# Substitutions in a minibinder against endonuclease MutS2

The target was endonuclease MutS2, possibly a single domain of it.

Target sequence: MKVEIDIHGLTEQMAIKTLEKFIVSCDKSISEIVVIHGYHGGNALKDMVRNPNKLRSKKIRKRKLSLNQGETILQLY

Starting minibinder: QSLKDVLKVLDEMVKQGFMSKKMAKALIEMGEEGNVNVTFKDKKGKISLYISIDPNNRIRLEIKKKDKSFKTYKSADEAIDGAKEWAKDLQ

Structure prediction before any mutation:
């Protein structure tokens, strides 16, 4: 199953907290998370989602780029 | 008031297999801190379940089938009936 979560408009600190809680709550049936972060208001959320030093999780297998610049795909174990 | 209604709708979603109990609890906790906007899609992308929970614990369940517009449910009972109807399409 693929799940999308929209974090646009959150502060970076709140977005990290939200994503960490959401990722922990995914069971094995959820193989990918599409994170909708946007790009018009800047790149801070995009850079955070793609940075393993800012968004840390043992459940993230891969951080895939999307053709949609406002999205990043997290593949989960 | 919407917390009891949110719980009823999310409990039905768990019963129908749209999400786990752990995920339902997380959505409630996230909704207490701000708007929650999450979309669950089947493997083929034919059915999308959009869930929006705002800080007033109002739940908006919008279901997209193929390329149709979303249906917004005004009450917990309507949202539960909608979830049951959509669960038939997942089976």
């Amino acid at each position: 199953m693929k799940v999308e979560i929209d974090i646009h408009g959150l502060t970076e600190q709140m977005a990290i907290k939200t994503l960490e809680k959401f990722i922990v709550s995914c069971d094995k049936s959820i193989s990918e998370i599409v994170v909708i972060h946007g790009y018009h208001g800047g790149n801070a959320l995009k850079d955070m989602v793609r940075n393993p030093n800012k968004l840390r999780s043992k459940k993230i297998r891969k951080r895939k780029l999307s053709l949609n610049q406002g999205e990043t795909i997290l593949q989960l174990y | 008031q919407s917390l009891k209604d949110v719980l009823k709708v999310l409990d039905e979603m768990v019963k129908q297999g749209f999400m786990s109990k752990k995920m339902a609890k997380a959505l409630i906790e996230m909704g207490e801190e701000g708007n929650v906007n999450v979309t669950f899609k089947d493997k083929k992308g034919k059915i999308s379940l959009y869930i929006s929970i705002d800080p007033n614990n109002r739940i908006r369940l919008e279901i997209k089938k193929k390329d149709k517009s979303f249906k917004t449910y005004k009450s917990a009972d309507e949202a539960i009936d909608g979830a049951k109807e959509w669960a038939k399409d997942l089976q």

All structures and effects on binding described here were predicted by computation, not measured.

## 1. Gly34Ile

With Gly34Ile, the binder was predicted to engage the target better. Gly34, in a binder loop, had made no lasting contact, whereas isoleucine packed against the target's Leu10, Met14 and Thr18. It probably helped by covering a largely nonpolar patch that glycine left open. This design became the baseline.

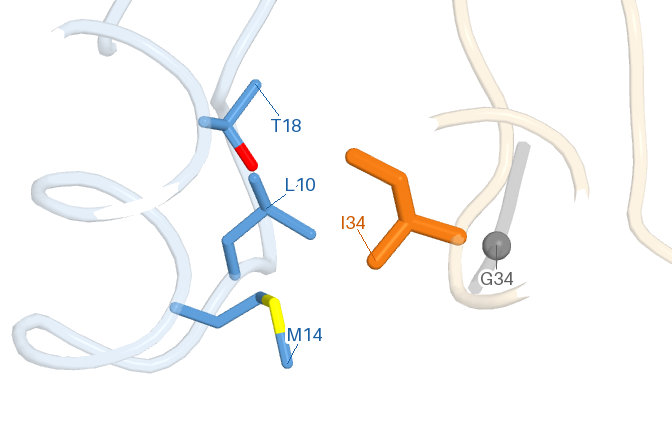
Gly34Ile, with the old residue in gray, the new side chain in orange and the target's Leu10, Met14 and Thr18 in blue. The close-ups each come from a single predicted structure, whose polar contacts are dashed; the text goes by what most predictions agree on, which may be fewer bonds.

## 2. Glu33Trp

Under Glu33Trp, predicted affinity fell sharply. Glu33, in the binder's second helix, had formed a salt bridge with the target's Lys17. Tryptophan is bulky and uncharged, so it could not replace that pairing. The variant had no reliable placement on the target and was dropped.

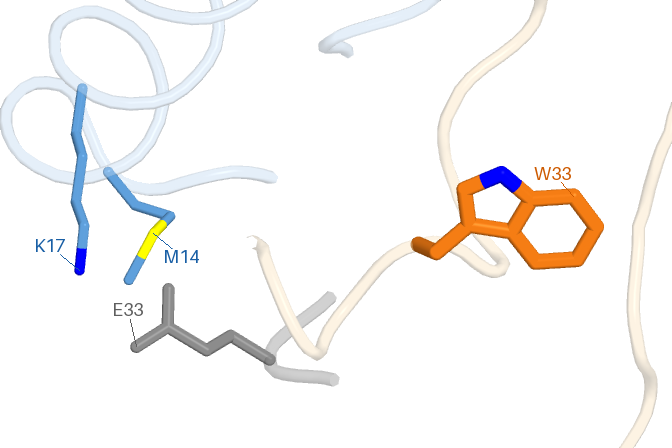
Glu33Trp laid onto the earlier pose, with the target's Met14 and Lys17.

## 3. Glu29Asp/Ile34Trp

When Glu29Asp/Ile34Trp was introduced, modelled binding weakened. The binder's Glu29, also in helix 2, had paired with the target's Lys21, while Ile34 covered the nonpolar patch. A shorter acid or an oversized ring could each have been responsible, but the new geometry was too uncertain to tell. The baseline stood.

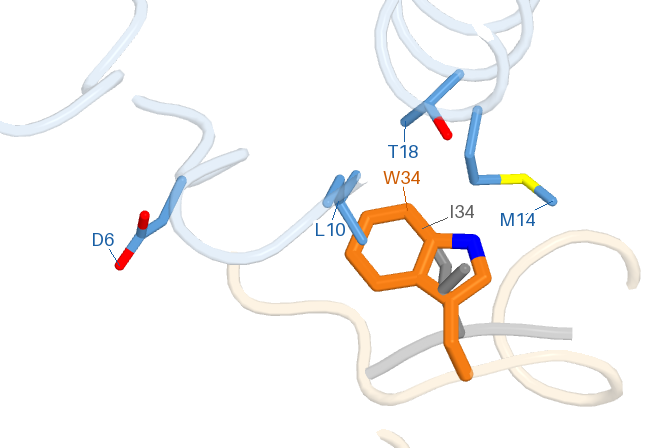
Ile34Trp with the target's Asp6, Leu10, Met14 and Thr18.

## 4. Lys22Gln/Val38Leu

The computed verdict on Lys22Gln/Val38Leu was unfavorable. The binder's Lys22, in helix 2, had rested against the target's Val24 and Ser25 and hydrogen-bonded to the Val24 backbone. Val38, in the binder's first strand, had packed against the target's Ile5 and Phe22, where leucine may have been too large. No dependable complex emerged to separate the effects, and neither substitution was kept.

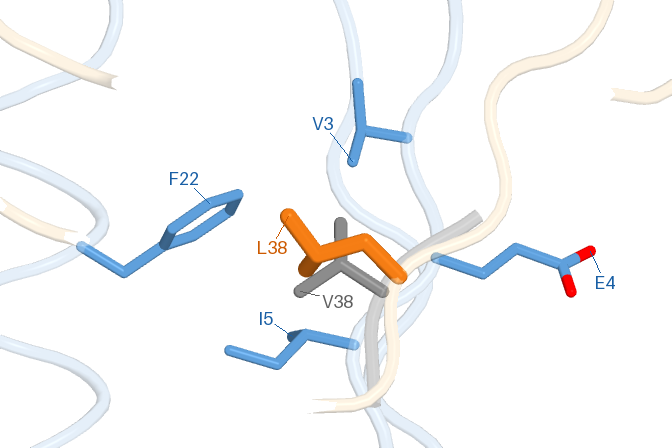
Val38Leu with the target's Val3, Glu4, Ile5 and Phe22.

## 5. Glu33Asp

For this binder, Glu33Asp was predicted to hinder binding severely, and it left the docking uncertain. Aspartate kept the charge that had paired with the target's Lys17 but was one methylene shorter. Together with step 2, this suggested that reach mattered as well as charge. Glu33 stayed.

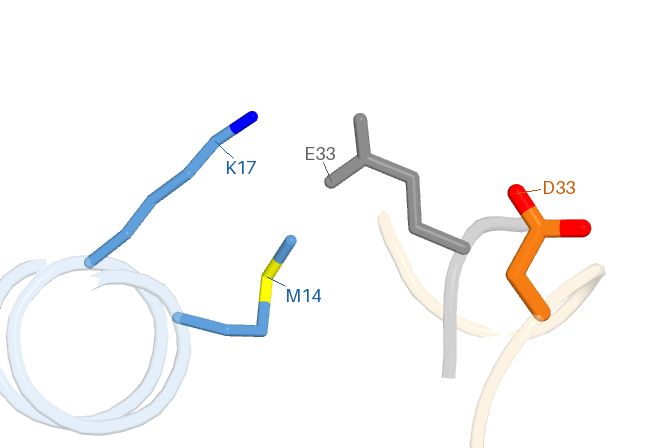
Glu33Asp superposed on the earlier pose, with the target's Met14 and Lys17.

## 6. Met30Thr

The predicted effect of Met30Thr was detrimental. From helix 2, the binder's Met30 had packed against the target's Lys21 and Phe22. Threonine, smaller and more polar, probably covered that surface less well, although no trustworthy pose was available to show it. The substitution was discarded.

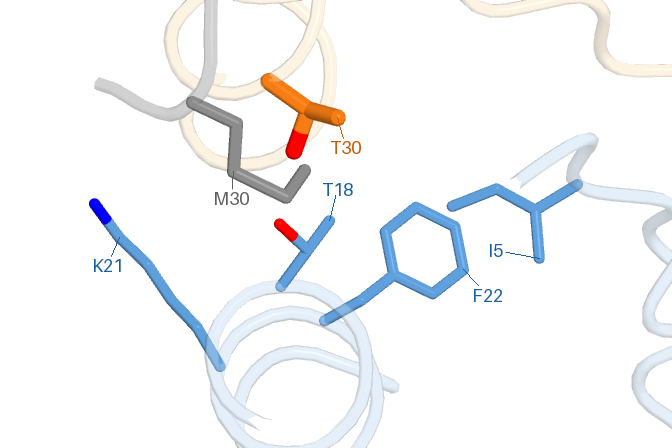
Met30Thr with the target's Ile5, Thr18, Lys21 and Phe22.

## 7. Lys41Leu

Once the binder took on Lys41Leu, its expected engagement with the target was enhanced. This first-strand position kept its backbone hydrogen bond with the target's Lys2. Leucine gave up the salt bridge with the target's Glu4 but packed against both Lys2 and Glu4, while the binder's Met30 lost touch with the target's Lys21. Covering the carbon stems of charged side chains, with no positive charge beside Lys2, may have outweighed the lost ion pair. This became the baseline.

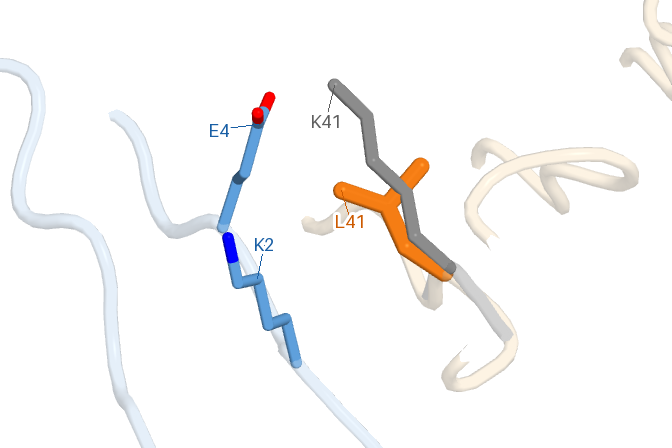
Lys41Leu with the target's Lys2 and Glu4.

## 8. Ala26Glu/Lys43Ala

Under Ala26Glu/Lys43Ala, computed affinity dropped steeply. In helix 2, Ala26 had only grazed the target's Lys21 and Ser25. Glutamate packed against both, but the binder's Glu29 lost its salt bridge to Lys21. In a binder loop, Ala43 lost lysine's faint contact with the target's Met1. Crowding at position 26 was a plausible but untested cause, and the pair was rejected.

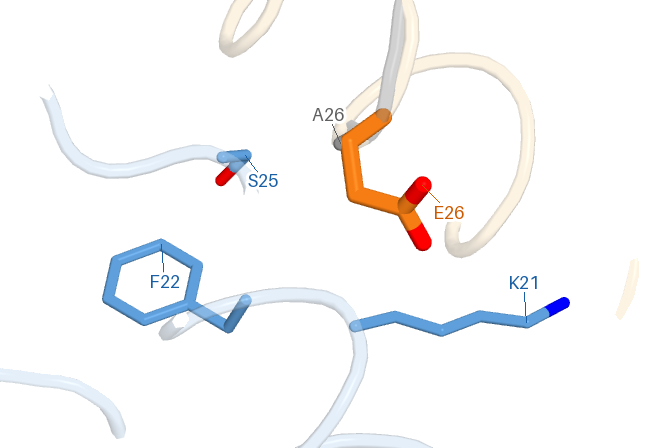
Ala26Glu with the target's Lys21, Phe22 and Ser25.

## 9. Glu33Ala/Leu41Val

When Glu33Ala/Leu41Val entered the baseline, predicted binding weakened. Alanine abolished the salt bridge with the target's Lys17. Valine kept the backbone bond and packing with the target's Lys2 but no longer reached Glu4. Either loss could have mattered, and neither substitution was retained. The decline was milder than with Asp33 or Trp33, hinting that those had cost more than the salt bridge alone.

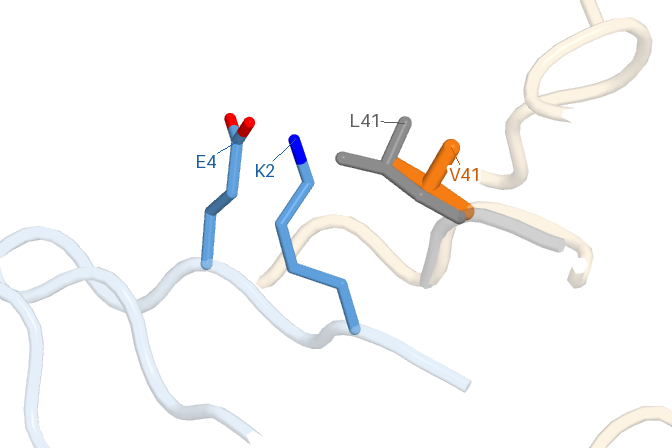
Leu41Val with the target's Lys2 and Glu4.

## 10. Lys43Glu

Lys43Glu was judged neutral for modelled binding. Both side chains merely brushed the target's Met1, so charge probably counted for little at this loop position. The binder's Met30 regained contact with the target's Lys21 without evident benefit, and the baseline was unchanged.

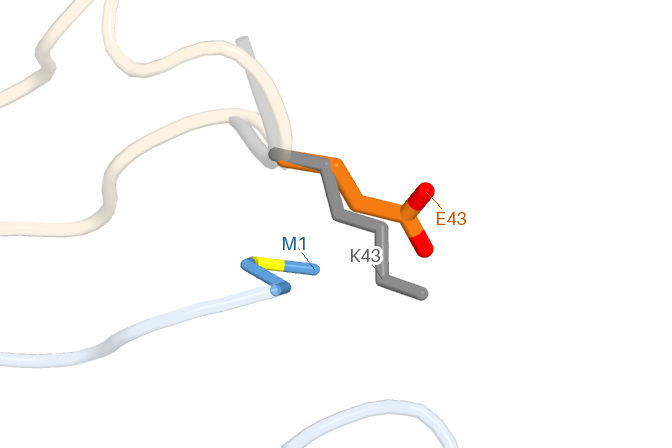
Lys43Glu with the target's Met1.

## 11. Met30Ile/Glu32Lys/Lys43Glu/Asp89Ser

Met30Ile/Glu32Lys/Lys43Glu/Asp89Ser was predicted to help binding. Met30 had lain against the target's Thr18 and Phe22, and isoleucine, which is nonpolar unlike the earlier threonine, lay against Thr18 and Lys21. Binder positions 32, in helix 2, and 89, in helix 3, made no persistent target contact, and Glu43 still only skimmed the target's Met1. The binder's Glu29 lost its salt bridge with the target's Lys21. No single substitution could be credited, and all four were carried forward.

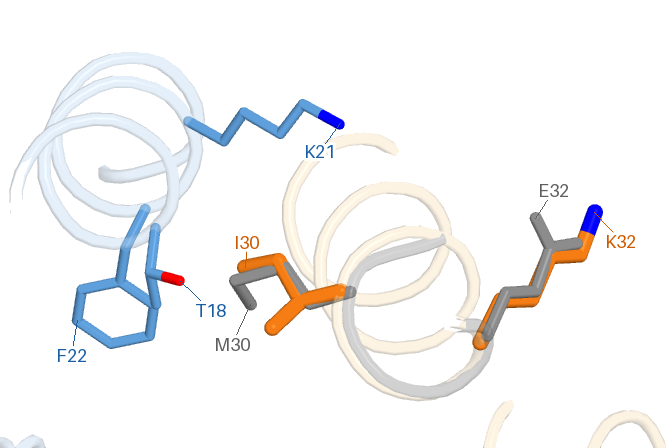
Met30Ile and Glu32Lys with the target's Thr18, Lys21 and Phe22.

## 12. Ala79Met/Trp86Phe

The computed effect of Ala79Met/Trp86Phe was strongly favorable. Both positions lay in the binder's third helix, with no sustained target contact before or after, and the binder's Met23 lost its packing against the target's Ser25. The contacts did not explain the gain, though better packing within the binder was one possibility. Both substitutions joined the baseline.

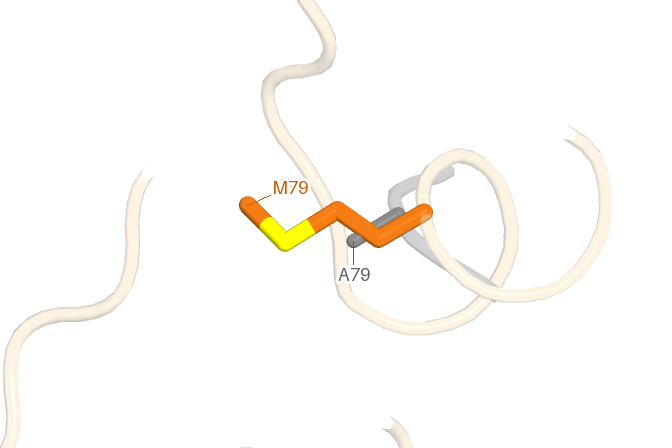
Ala79Met, with no target residue near enough to be drawn.

## 13. Lys22Leu/Ala26Asp/Thr39Tyr/Leu41Phe

With Lys22Leu/Ala26Asp/Thr39Tyr/Leu41Phe, the binder's expected engagement was badly impaired. In helix 2, the substitutions removed the lysine that met the target's Val24 and Ser25 and again put an acid at position 26. In strand 1, they placed aromatic rings on residues whose backbones had paired with the target's Glu4 and Lys2. The complex could not be placed with confidence, no culprit could be singled out, and the set was abandoned.

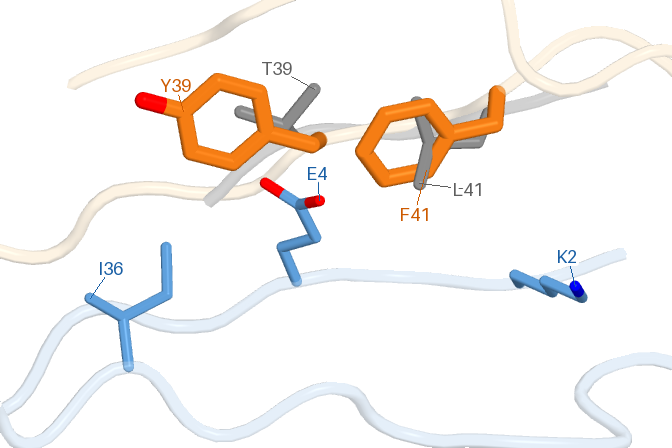
Thr39Tyr and Leu41Phe overlaid on the earlier pose, with the target's Lys2, Glu4 and Ile36.

## 14. Ser48Leu/Lys68Gly

Under Ser48Leu/Lys68Gly, predicted affinity rose. Neither position, in the binder's second and fourth strands, held a target contact before or after, so the effect was presumably indirect. The binder's Glu33 gained a salt bridge with the target's Lys21, and Glu43 gained hydrogen bonds to the target's Ser31 and, through its backbone, Lys2. The binder's Leu41 stopped packing against the target's Glu4. This design became the baseline.

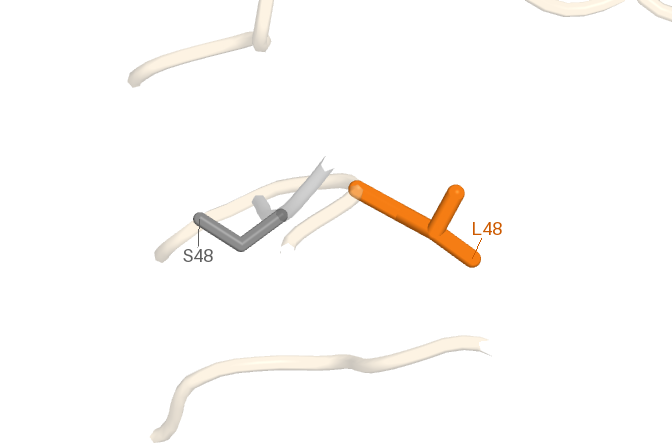
Ser48Leu, which lies too far from the target for any of its residues to appear.

## 15. Leu27Trp

When Leu27Trp was introduced, modelled binding weakened greatly. Both side chains packed against the target's Phe22 from helix 2. However, the binder's Met23 lost Phe22 and picked up Ser25, and its Glu33 lost the bridge to the target's Lys21. The larger ring probably shifted the helix, at a cost that new packing between the binder's Val38 and the target's Val3 did not offset. Leu27 stayed.

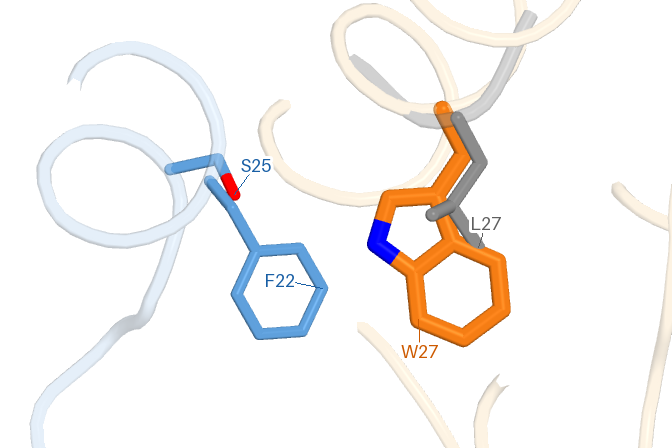
Leu27Trp with the target's Phe22 and Ser25.

## 16. Thr39Val

The prediction for Thr39Val was neutral. Both residues packed against the target's Glu4 and kept the backbone hydrogen bond with it, while the binder's Leu41 added contact with the target's Val3. Valine and threonine share a branched shape suited to strands, so the hydroxyl appeared dispensable. The baseline was retained.

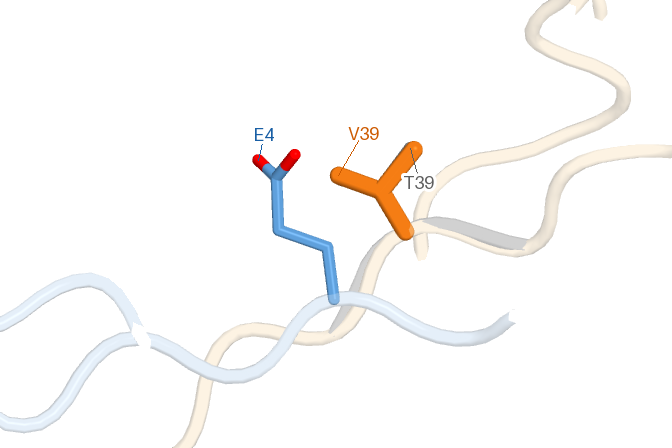
Thr39Val with the target's Glu4.

## 17. Lys22Pro

For this binder, Lys22Pro was computed to leave binding about the same. Lysine had packed against the target's Val24 and Ser25 but sat near the like-charged Lys59 of the target. Proline only grazed Ser25, so lost packing and relieved repulsion may have cancelled out. It was not adopted.

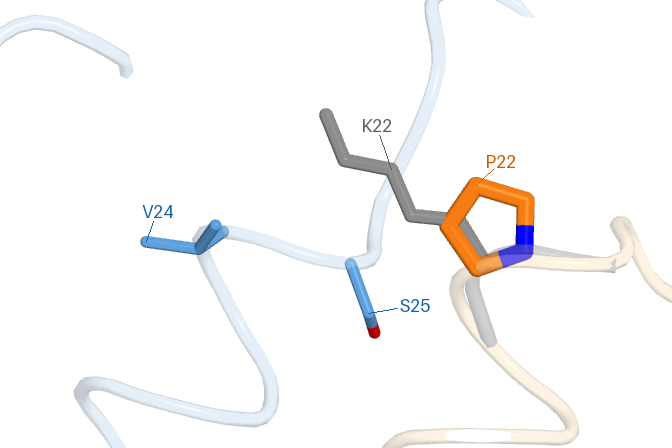
Lys22Pro with the target's Val24 and Ser25.

## The final design and what the target favored

The best design came from step 14. It combined the substitutions of steps 1, 7, 11, 12 and 14, and was predicted to bind far better than the start, with a confidently modelled interface.

Final minibinder: QSLKDVLKVLDEMVKQGFMSKKMAKALIEIGKEINVNVTFLDEKGKILLYISIDPNNRIRLEIKKKDGSFKTYKSADEMIDGAKEFAKSLQ

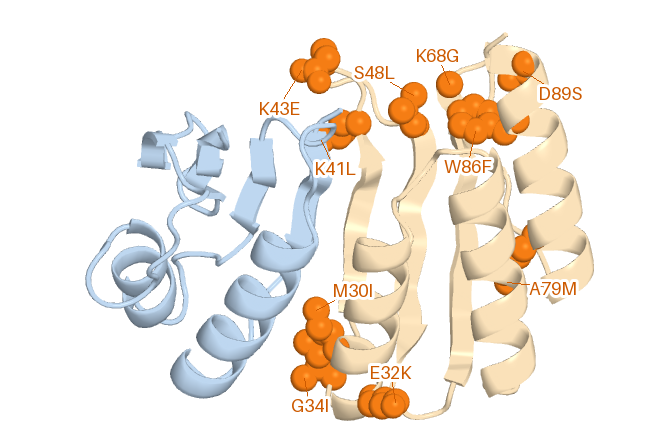
The final complex, with the target in pale blue, the binder in pale orange and side chains that differ from the start as orange spheres.

The predictions favored a binder strand paired with the target's, with the backbones of binder residues 37, 39 and 41 bonded to the target's Asp6, Glu4 and Lys2. Position 39 accepted threonine or valine, and position 41 preferred leucine to lysine. The binder's Val38 and Phe40 supplied nonpolar packing alongside.

Against the target's helix, the predictions favored medium-sized nonpolar side chains: binder residues Met23, Leu27 and Ile30 around the target's Phe22, and Ile34 over its Leu10, Met14 and Thr18. Position 33 did best with glutamate, which reached the target's Lys17 and Lys21. Binder positions 22 and 43 were more tolerant, and substitutions away from the interface also brought predicted gains.

The clearest things to avoid were tryptophan at binder position 27, threonine at 30, and aspartate or tryptophan at 33. Acids at 26 and larger side chains at 34, 38, 39 and 41 also fared poorly in the predictions, but only in combinations, so the case against each remained uncertain.